A phenylalanine, set between two isoleucines on neighboring stretches of strand, is the most distinctive residue of this site on the TfoX N-terminal domain-containing protein from Pseudomonadota. A helical minibinder of 77 residues meets its ring with side chains from the third and fourth helices. All structures and binding outcomes here are computed, not measured.

Target sequence: MTVFTPHSLECFERELGATLAEFERGLQKAAPGAVSLLGAGLFFLQCGNVELRMTAQPHPPRRIGLFEIPVLKVTYRFSGGDDAERLALLGRLDRAMQRGGG

Starting binder sequence: SEEEEYKNPEFRKLFRRLDKAKTIQEMARAVIDFLQKNEFHPSPLFWAFLDRTVDRVGKVDPALHREYKGVLDKARQ

Co-folded model of the target and the binder:
């Protein structure tokens, strides 16, 4: 766990290979009953002391070989909790977004 | 990470090979060869690509699917 990275864990952006619908389903899978839809592509999630606001915007798909992959730009804005709690939640969400986990 | 992908010559070779692949088997072999040779964590976007290909490999080539999925699972750990 990174002990101190305040700017990177306060607000940052990721590029995900998912549609908006897939992302929403993943959030609900990761945190059942804790996800609030605040608007189109606007999500709020509270887990213990951690609050997380996410803005998700579809972007043009990316081609990789024979496949075209949806692209979703997601801005994460954390408040509350410490870095360990924030990283734990982020990891939980990332795992839930994987389709084939072992 | 995406930065590791741009700086790694083996990753650039993989993308060129993927661009030239004409079958799902060629794509799967390129990915297998790369992942067996490199200890490396692809970006979230590239993992999404890999995840979306698993079922497609299984429909086309069940024996290759077992190898492909095994390699992906090991890399995921």
């Amino acid at each position: 766990m990174t002990v101190f990275t305040p700017h990177s864990l306060e607000c940052f952006e990721r590029e995900l290979g998912a549609t908006l619908a897939e992302f929403e389903r993943g959030l609900q899978k990761a945190a059942p009953g804790a996800v609030s839809l605040l608007g189109a592509g606007l999500f709020f999630l509270q887990c213990g002391n951690v609050e997380l606001r996410m803005t998700a915007q579809p972007h043009p798909p990316r081609r990789i070989g024979l496949f075209e992959i949806p692209v979703l730009k997601v801005t994460y804005r954390f408040s509350g909790g410490d870095d360990a709690e924030r990283l734990a939640l982020l990891g939980r969400l990332d795992r839930a977004m994987q389709r084939g986990g072992g | 990470s995406e930065e590791e992908e741009y700086k790694n010559p083996e990753f650039r070779k993989l993308f060129r090979r993927l661009d030239k692949a004409k079958t799902i088997q060629e794509m799967a072999r390129a990915v297998i060869d790369f992942l067996q040779k490199n200890e490396f964590h692809p970006s979230p976007l590239f993992w999404a690509f890999l995840d979306r290909t698993v079922d497609r490999v299984g429909k086309v080539d069940p024996a290759l699917h077992r190898e492909y999925k095994g390699v992906l699972d090991k890399a995921r750990q």

That phenylalanine is the target's Phe67. Each variant carries mutations in the binder and is compared with the parent, the best design up to that point.

## Variant 1: P44L/D73H

The binder's Pro44, in helix 4, grazes target Glu15 and Leu16, while its Asp73, in helix 5, brushes target Gly102. Provided P44L/D73H is present, the binder's hold is predicted to tighten, and this variant becomes the parent. Leu44 rests against target Arg14 and Leu16, whereas His73 makes no lasting contact. The added nonpolar packing is the likelier cause, although the mutations are not tested separately.

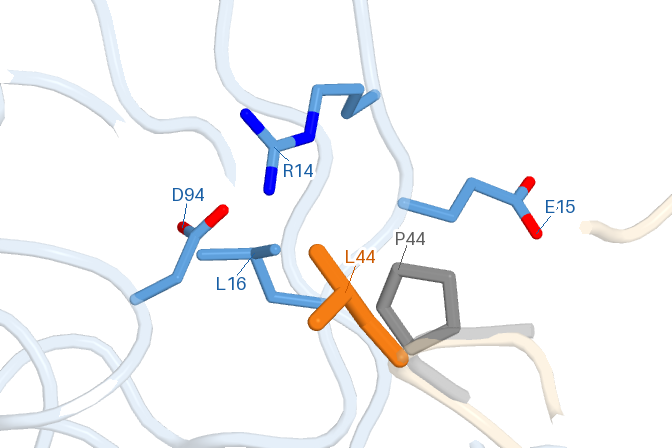
P44L, with the old side chain in gray, the new one in orange, and target Arg14, Glu15, Leu16 and Asp94 in blue. The close-ups each come from a single predicted structure, whose polar contacts are dashed; the text counts only contacts that most of the models share.

## Variant 2: K22F/I24L

The binder's loop residue Lys22 just reaches target Leu66, and its Ile24 lies against target Phe67. Binding-wise, the variant is predicted to be severely impaired. Both new side chains keep the same partners, but binder Arg52 leaves target Ile69. These small shifts do not explain so large a loss.

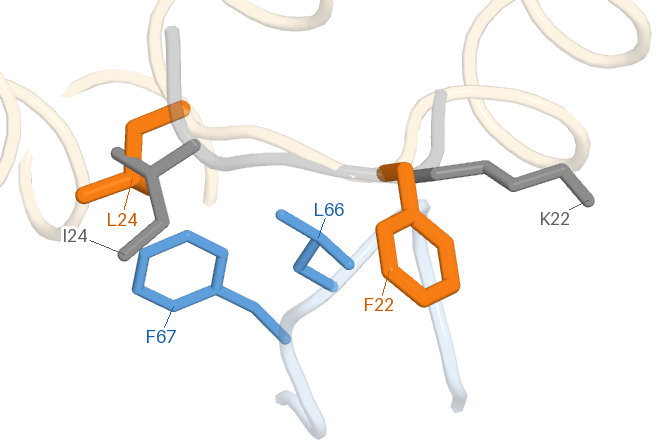
I24L and K22F beside target Leu66 and Phe67.

## Variant 3: F15L/V54G/H73D

Binder Phe15, in helix 2, skims target Arg62, while binder Val54 and His73 have no steady partner. F15L/V54G/H73D makes predicted binding stronger and is carried forward, restoring Asp73. Leu15 lightly touches target Ile64. Binder Met27 gains target Gly65 and Leu66, and binder Arg52 settles against target Phe67, although some other contacts lapse. The mutations may act indirectly, by adjusting how the helices sit.

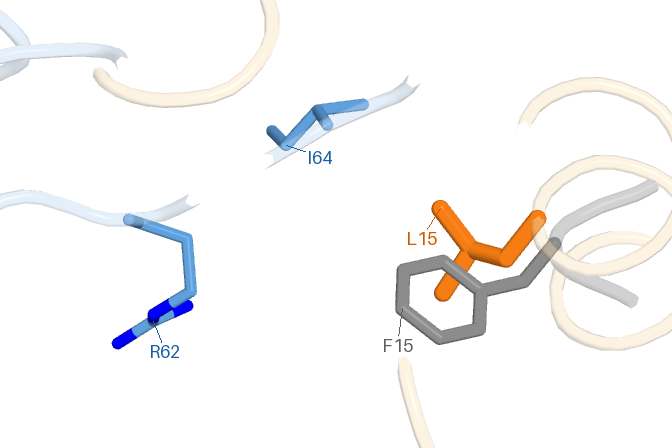
F15L near target Arg62 and Ile64.

## Variant 4: E2K/R52N

Binder Glu2 sits near the like charge of target Glu15, and binder Arg52 leans on target Phe67 and Pro70. Probably, E2K/R52N leaves the modeled binder holding about as tightly, so the parent stays. Lys2 forms a salt bridge with Glu15, while Asn52 keeps Phe67 and hydrogen-bonds to target Arg99. An attractive new charge pair evidently does not guarantee a net gain.

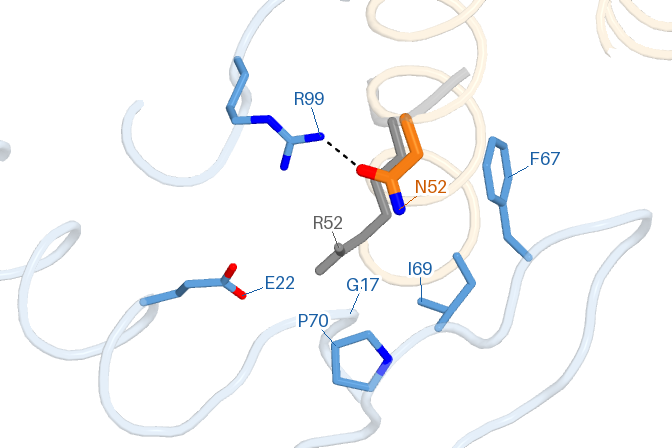
R52N among target residues including Phe67, Pro70 and Arg99.

## Variant 5: S1T/I24F/L45E

In the binder, Ser1 has no steady contact, Ile24 meets target Phe67, and Leu45 lies against target Leu16 and Ile69. Modeling suggests that, upon S1T/I24F/L45E, the binder loses much of its affinity. No reliable bound arrangement emerges, so contacts cannot be read. A carboxylate among nonpolar residues, or a bulky ring crowding Phe67, could be responsible.

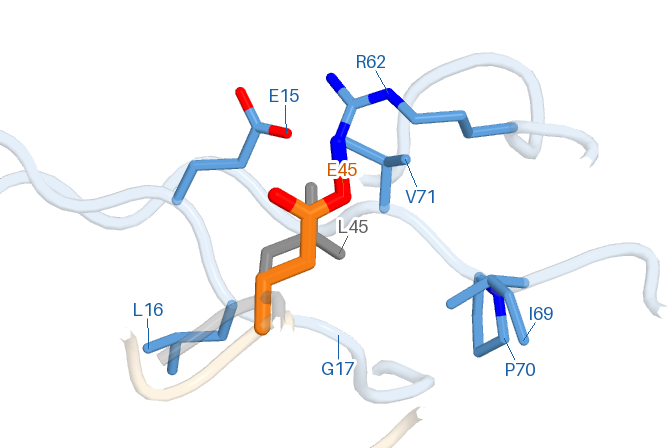
L45E with target residues including Leu16, Arg62 and Ile69.

## Variant 6: E2P/H41N/L45R

Binder Glu2 neighbors target Glu15, binder His41 lacks a steady partner, and binder Leu45 covers target Leu16 and Ile69. Swapping in E2P/H41N/L45R is expected to leave a far weaker binder. Pro2 touches Glu15, and Asn41 grazes target Met1. Arg45 forms a salt bridge with Glu15 but gives up Ile69 and approaches the positive charge of target Arg62. Together with variant 5, this suggests that position 45 tolerates neither charge well.

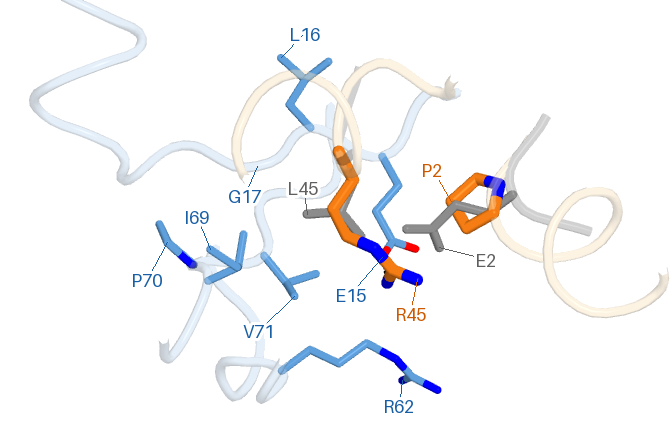
L45R and E2P near target Glu15, Leu16, Gly17 and Arg62.

## Variant 7: L18R/H41K

Binder Leu18, in helix 2, lightly touches target Ile64 and Gly65, while binder His41 makes no lasting contact. With L18R/H41K present, the binder's hold is predicted to loosen sharply. The complex cannot be modeled with confidence. One possibility is that arginine disrupts nonpolar packing within the binder or beside Ile64.

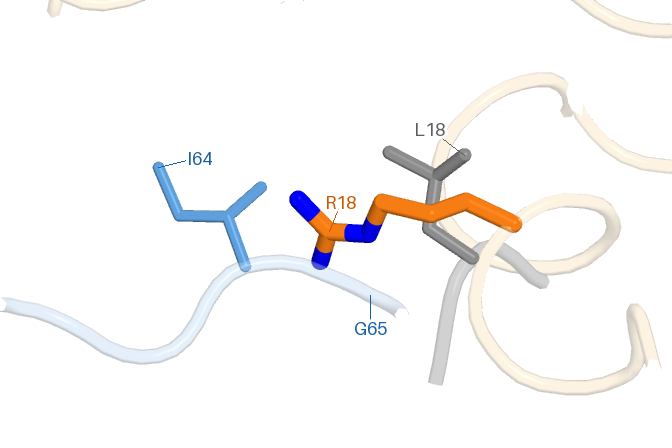
L18R with target Ile64 and Gly65.

## Variant 8: M27F/W47Y/K69D

The binder's Met27 spans target Gly65, Leu66 and Phe67, its Trp47 rests on target Gln98, and its Lys69 brushes target Gly101. In predicted binding, this variant is greatly impaired. Phe27 keeps the same partners, but Tyr47 shifts to target Thr2 and Asp69 loses touch. Binder Leu44 and Arg76 also release target Asp94 and Gln98, respectively. A poorer grip near the target's C-terminus may explain the loss.

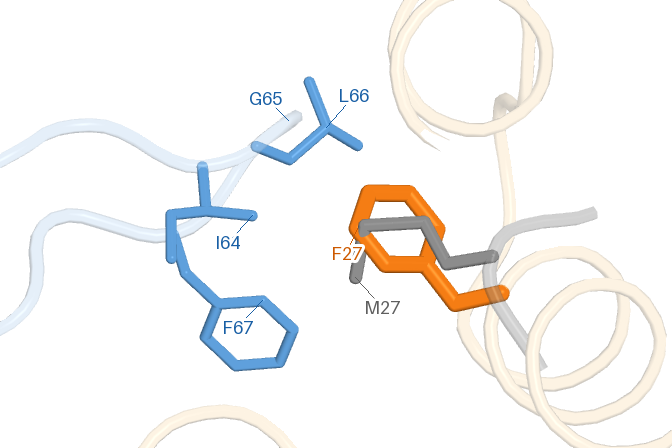
M27F beside target Ile64, Gly65, Leu66 and Phe67.

## Variant 9: M27Q/R52K/R56E

Binder Met27, Arg52 and Arg56 all touch target Phe67, with Met27 also reaching target Gly65 and Leu66, and Arg52 target Pro70. M27Q/R52K/R56E makes computed binding little different, and the parent is kept. Gln27 leaves the ring but hydrogen-bonds to the Leu66 backbone, while Lys52 and Glu56 stay on Phe67. Gains and losses may be canceling.

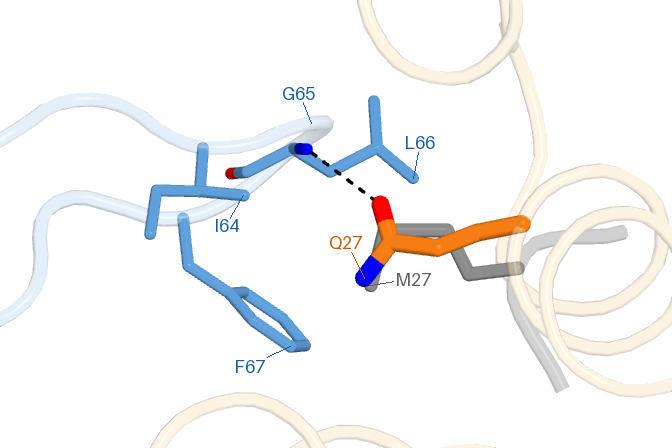
M27Q alongside target Ile64 through Phe67.

## Variant 10: D51I/D73E

Binder Asp51 lies against target Arg99 and hydrogen-bonds to its backbone, while binder Asp73 grazes target Gly101. D51I/D73E probably leaves binding about as tight, by prediction. Ile51 only skims target Gln98 through Gly100, and Glu73 has no steady partner. Gln98 loses its bond to binder Arg76 but gains packing from binder Leu44, which may partly compensate.

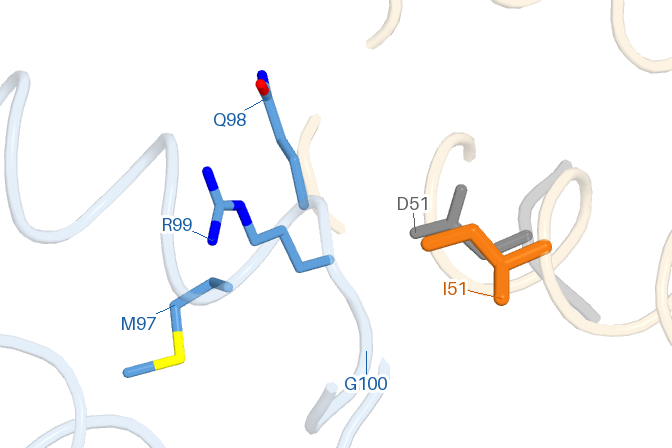
D51I near target Met97, Gln98, Arg99 and Gly100.

## Variant 11: L18H/F49L

Binder Leu18 brushes target Ile64 and Gly65, and binder Phe49 nestles against target Ile64, Phe67 and Ile69. Modeling suggests a large loss of affinity upon L18H/F49L. Leu49 no longer reaches Ile69, and His18 makes only glancing contacts. New contacts from helix 5 to the target's tail do not make up the difference. Leucine may underfill the hydrophobic patch, though a polar residue at position 18 is also suspect after variant 7.

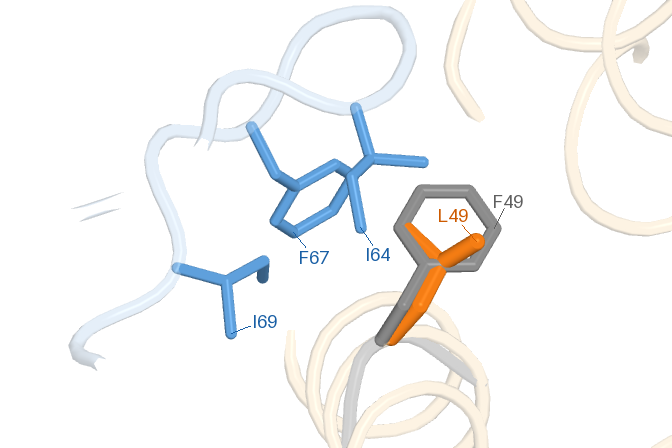
F49L facing target Ile64, Phe67 and Ile69.

## Variant 12: A21V/Q36R

Binder Ala21, in a loop, just reaches target Leu66, and binder Gln36 has no regular contact. Swapping in A21V/Q36R is predicted to leave a roughly equally good binder, so neither mutation is kept. Val21 sits more fully against Leu66, while Arg36 finds no partner. Extra packing here seems to offer little.

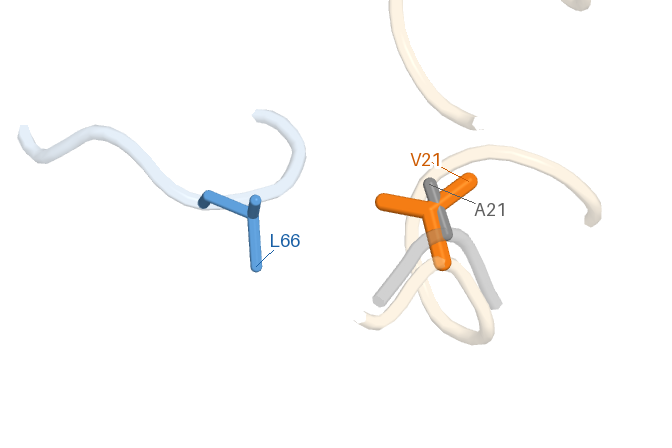
A21V next to target Leu66.

## Variant 13: T53Y/R76T

Binder Thr53 grazes target Phe67. Binder Arg76 hydrogen-bonds to target Gln98 and lies along target Gly101 and Gly102. Provided T53Y/R76T is present, the modeled hold loosens greatly. Tyr53 presses on Phe67, but binder Ile24 loses that ring. Thr76 makes no steady contact, and binder Asp51 loses its bond to the target's Arg99 backbone. Crowding at the ring and release of the tail are both plausible causes.

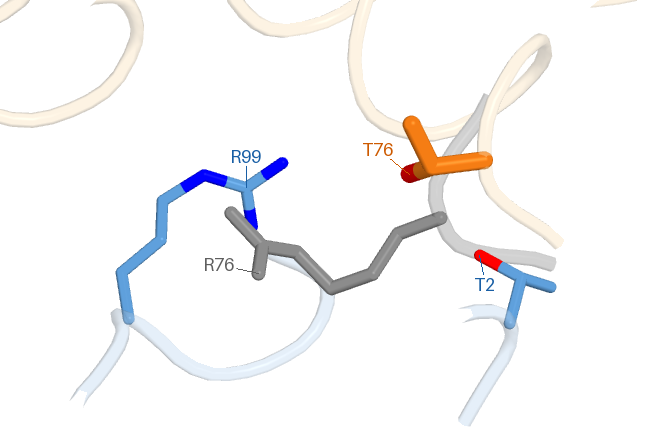
R76T with target Thr2 and Arg99, the old binder overlaid on the new pose.

## Variant 14: R56E/D73Q

Binder Arg56 flanks target Phe67, and binder Asp73 lightly touches target Gly101. Binding-wise, the R56E/D73Q variant is predicted to be improved, and it becomes the parent. Glu56 still flanks the ring, and Gln73 brushes target Gly100. Elsewhere, binder Asp51 and His65 gain hydrogen bonds to the Gly101 backbone, and binder Leu44 reaches target Gln98. The benefit may come from a better-seated tail, but neither mutation can be credited alone.

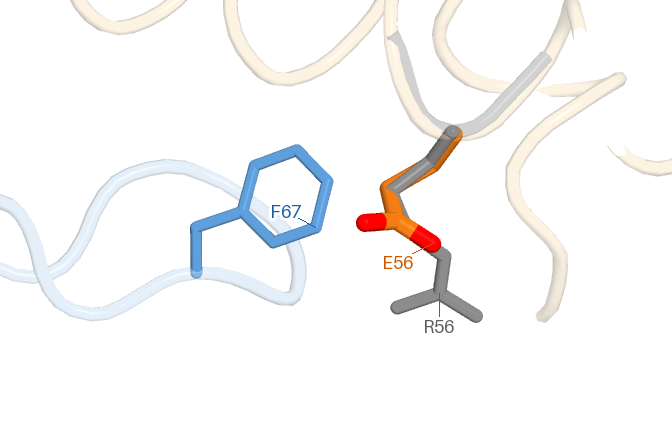
R56E beside target Phe67.

## Variant 15: L44N/D51E

Binder Leu44 now contacts target Leu16, Asp94 and Gln98, while binder Asp51 bonds to the backbone of target Arg99, Gly100 and Gly101. L44N/D51E makes predicted binding weaker. Asn44 retains only Leu16, and Glu51 only Arg99. Asparagine likely offers too little nonpolar surface, and the longer glutamate may fit the tail less well despite its unchanged charge.

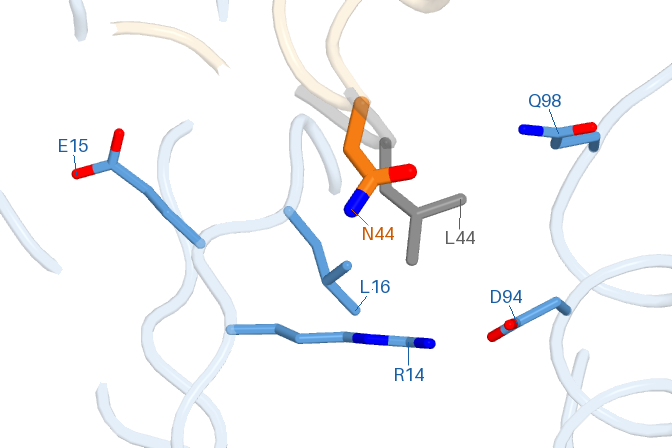
L44N among target residues including Leu16, Asp94 and Gln98.

## Variant 16: M27Q/R52K

Binder Met27 covers target Gly65 through Phe67, and binder Arg52 touches Phe67 while bonding to the backbone of target Glu68. Probably, M27Q/R52K leaves the modeled binder holding less tightly. Gln27 bonds to the target's Leu66 backbone but loses Gly65 and Phe67, and Lys52 loses the Glu68 bond. Contacts with the tail thin too. In variant 9, the accompanying R56E may have masked the cost of this pair.

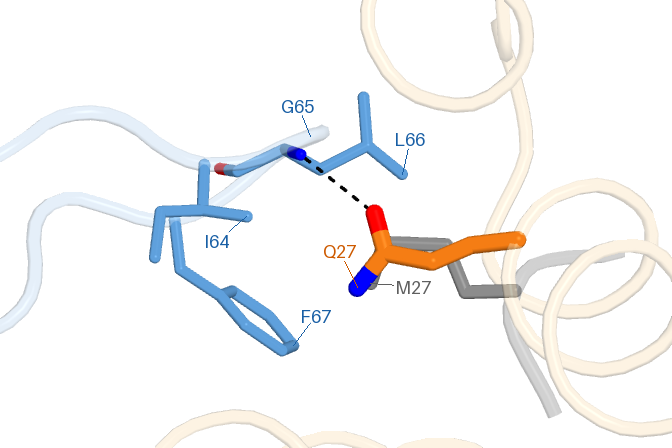
M27Q near target Ile64, Gly65, Leu66 and Phe67.

## Variant 17: T53V/G54K

Binder Thr53 and Gly54 make glancing contact with target Phe67 and Gly101, respectively. Modeling suggests that the binder loses affinity upon T53V/G54K. Val53 sits more firmly on the ring, and Lys54 finds no steady partner. Binder Asp51 loses its backbone bonds to target Arg99 through Gly101, perhaps because lysine takes up room that glycine leaves for the tail.

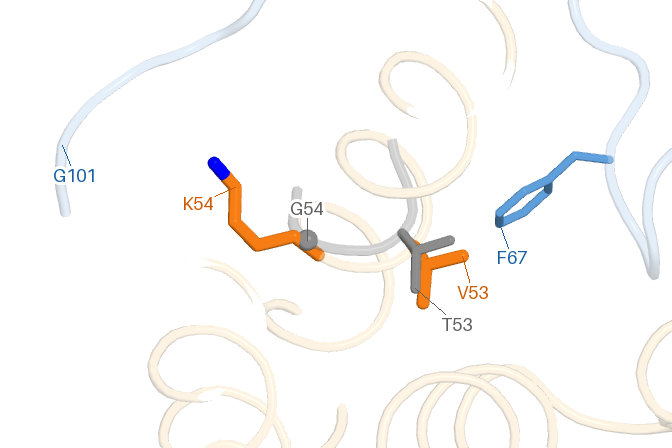
T53V and G54K with target Phe67 and Gly101.

## Variant 18: M27Q/R52K/G54K

Binder Met27 and Arg52 both border target Phe67, and binder Gly54 skims target Gly101. Swapping in M27Q/R52K/G54K is expected to leave a weaker binder. Gln27 and Lys52 behave as in variant 16, while Lys54 grazes target Gly102. Binder Asp51 and His65 lose hydrogen bonds to the tail, which again may contribute.

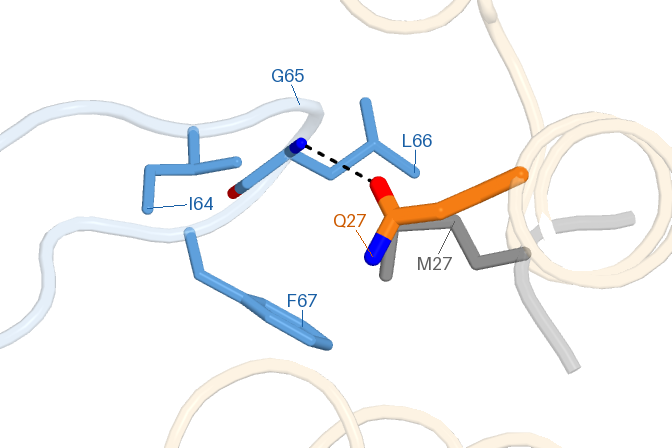
M27Q against target Ile64 through Phe67.

## Variant 19: T23H/L44N

The binder's loop residue Thr23 brushes target Leu66, and its Leu44 bridges target Leu16, Asp94 and Gln98. With T23H/L44N present, the hold is predicted to loosen. His23 still only brushes Leu66, whereas Asn44 gives up Asp94 and Gln98, and binder Leu45 slips off Leu16. The resemblance to variant 15 points toward L44N, though it is never tested alone.

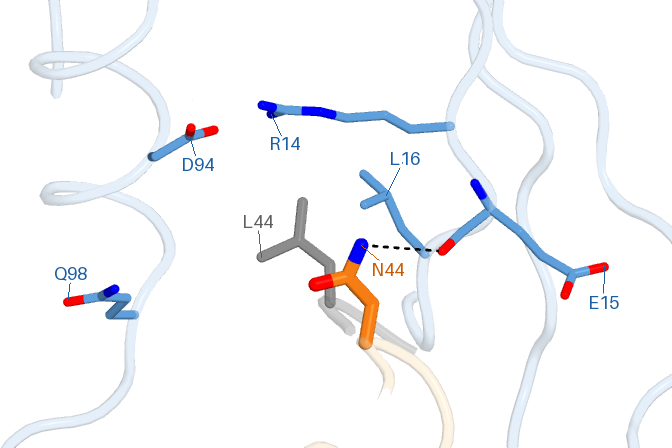
L44N with target Arg14, Glu15, Leu16, Asp94 and Gln98.

## The final design

The best design is variant 14, which carries F15L/P44L/V54G/R56E/D73Q relative to the start. It is predicted to bind far better than the starting binder, and its interface is modeled with confidence.

Final binder sequence: SEEEEYKNPEFRKLLRRLDKAKTIQEMARAVIDFLQKNEFHPSLLFWAFLDRTGDEVGKVDPALHREYKGVLQKARQ

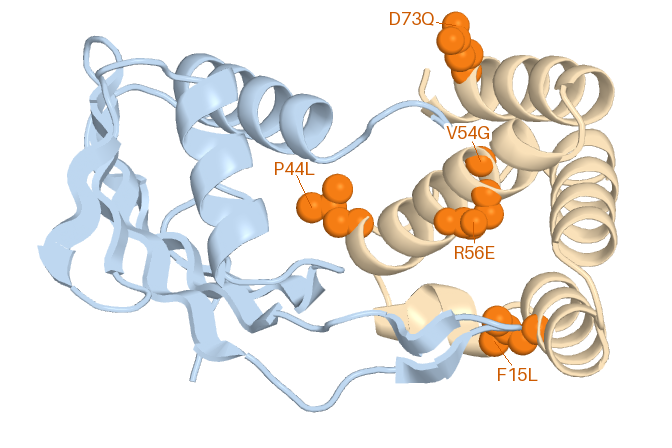
The whole final complex, with the target in pale blue, the binder in pale orange and side chains that differ from the start as orange spheres.

## What this target wants

The predictions favor nonpolar cover for the target's Ile64, Phe67 and Ile69. The binder supplies it with branched Ile24, flexible Met27 and aromatic Phe46 and Phe49. Its Arg52 and Glu56 border the Phe67 ring, where polar side chains are tolerated. Nearby, the predictions favor leucine at binder positions 44 and 45, both against target Leu16, with Leu44 extending to target Asp94 and Gln98.

The target's glycine-rich tail appears to want hydrogen-bond partners and room. Binder Asp51, His65 and Arg76 provide the bonds, binder Asp55 pairs with target Arg99, and binder Gly54 may provide the space. Asp51 is not clearly essential, since a variant with isoleucine there roughly matches its parent.

Because the mutations come in groups, advice on single positions remains an inference. The predictions disfavor binders with a charge at 45, polar residues at 18 or 44, a smaller side chain at 49 or 76, lysine at 54, or new aromatic bulk at 24, 27 or 53. They favor designs that keep the hydrophobic patch covered while also holding the tail.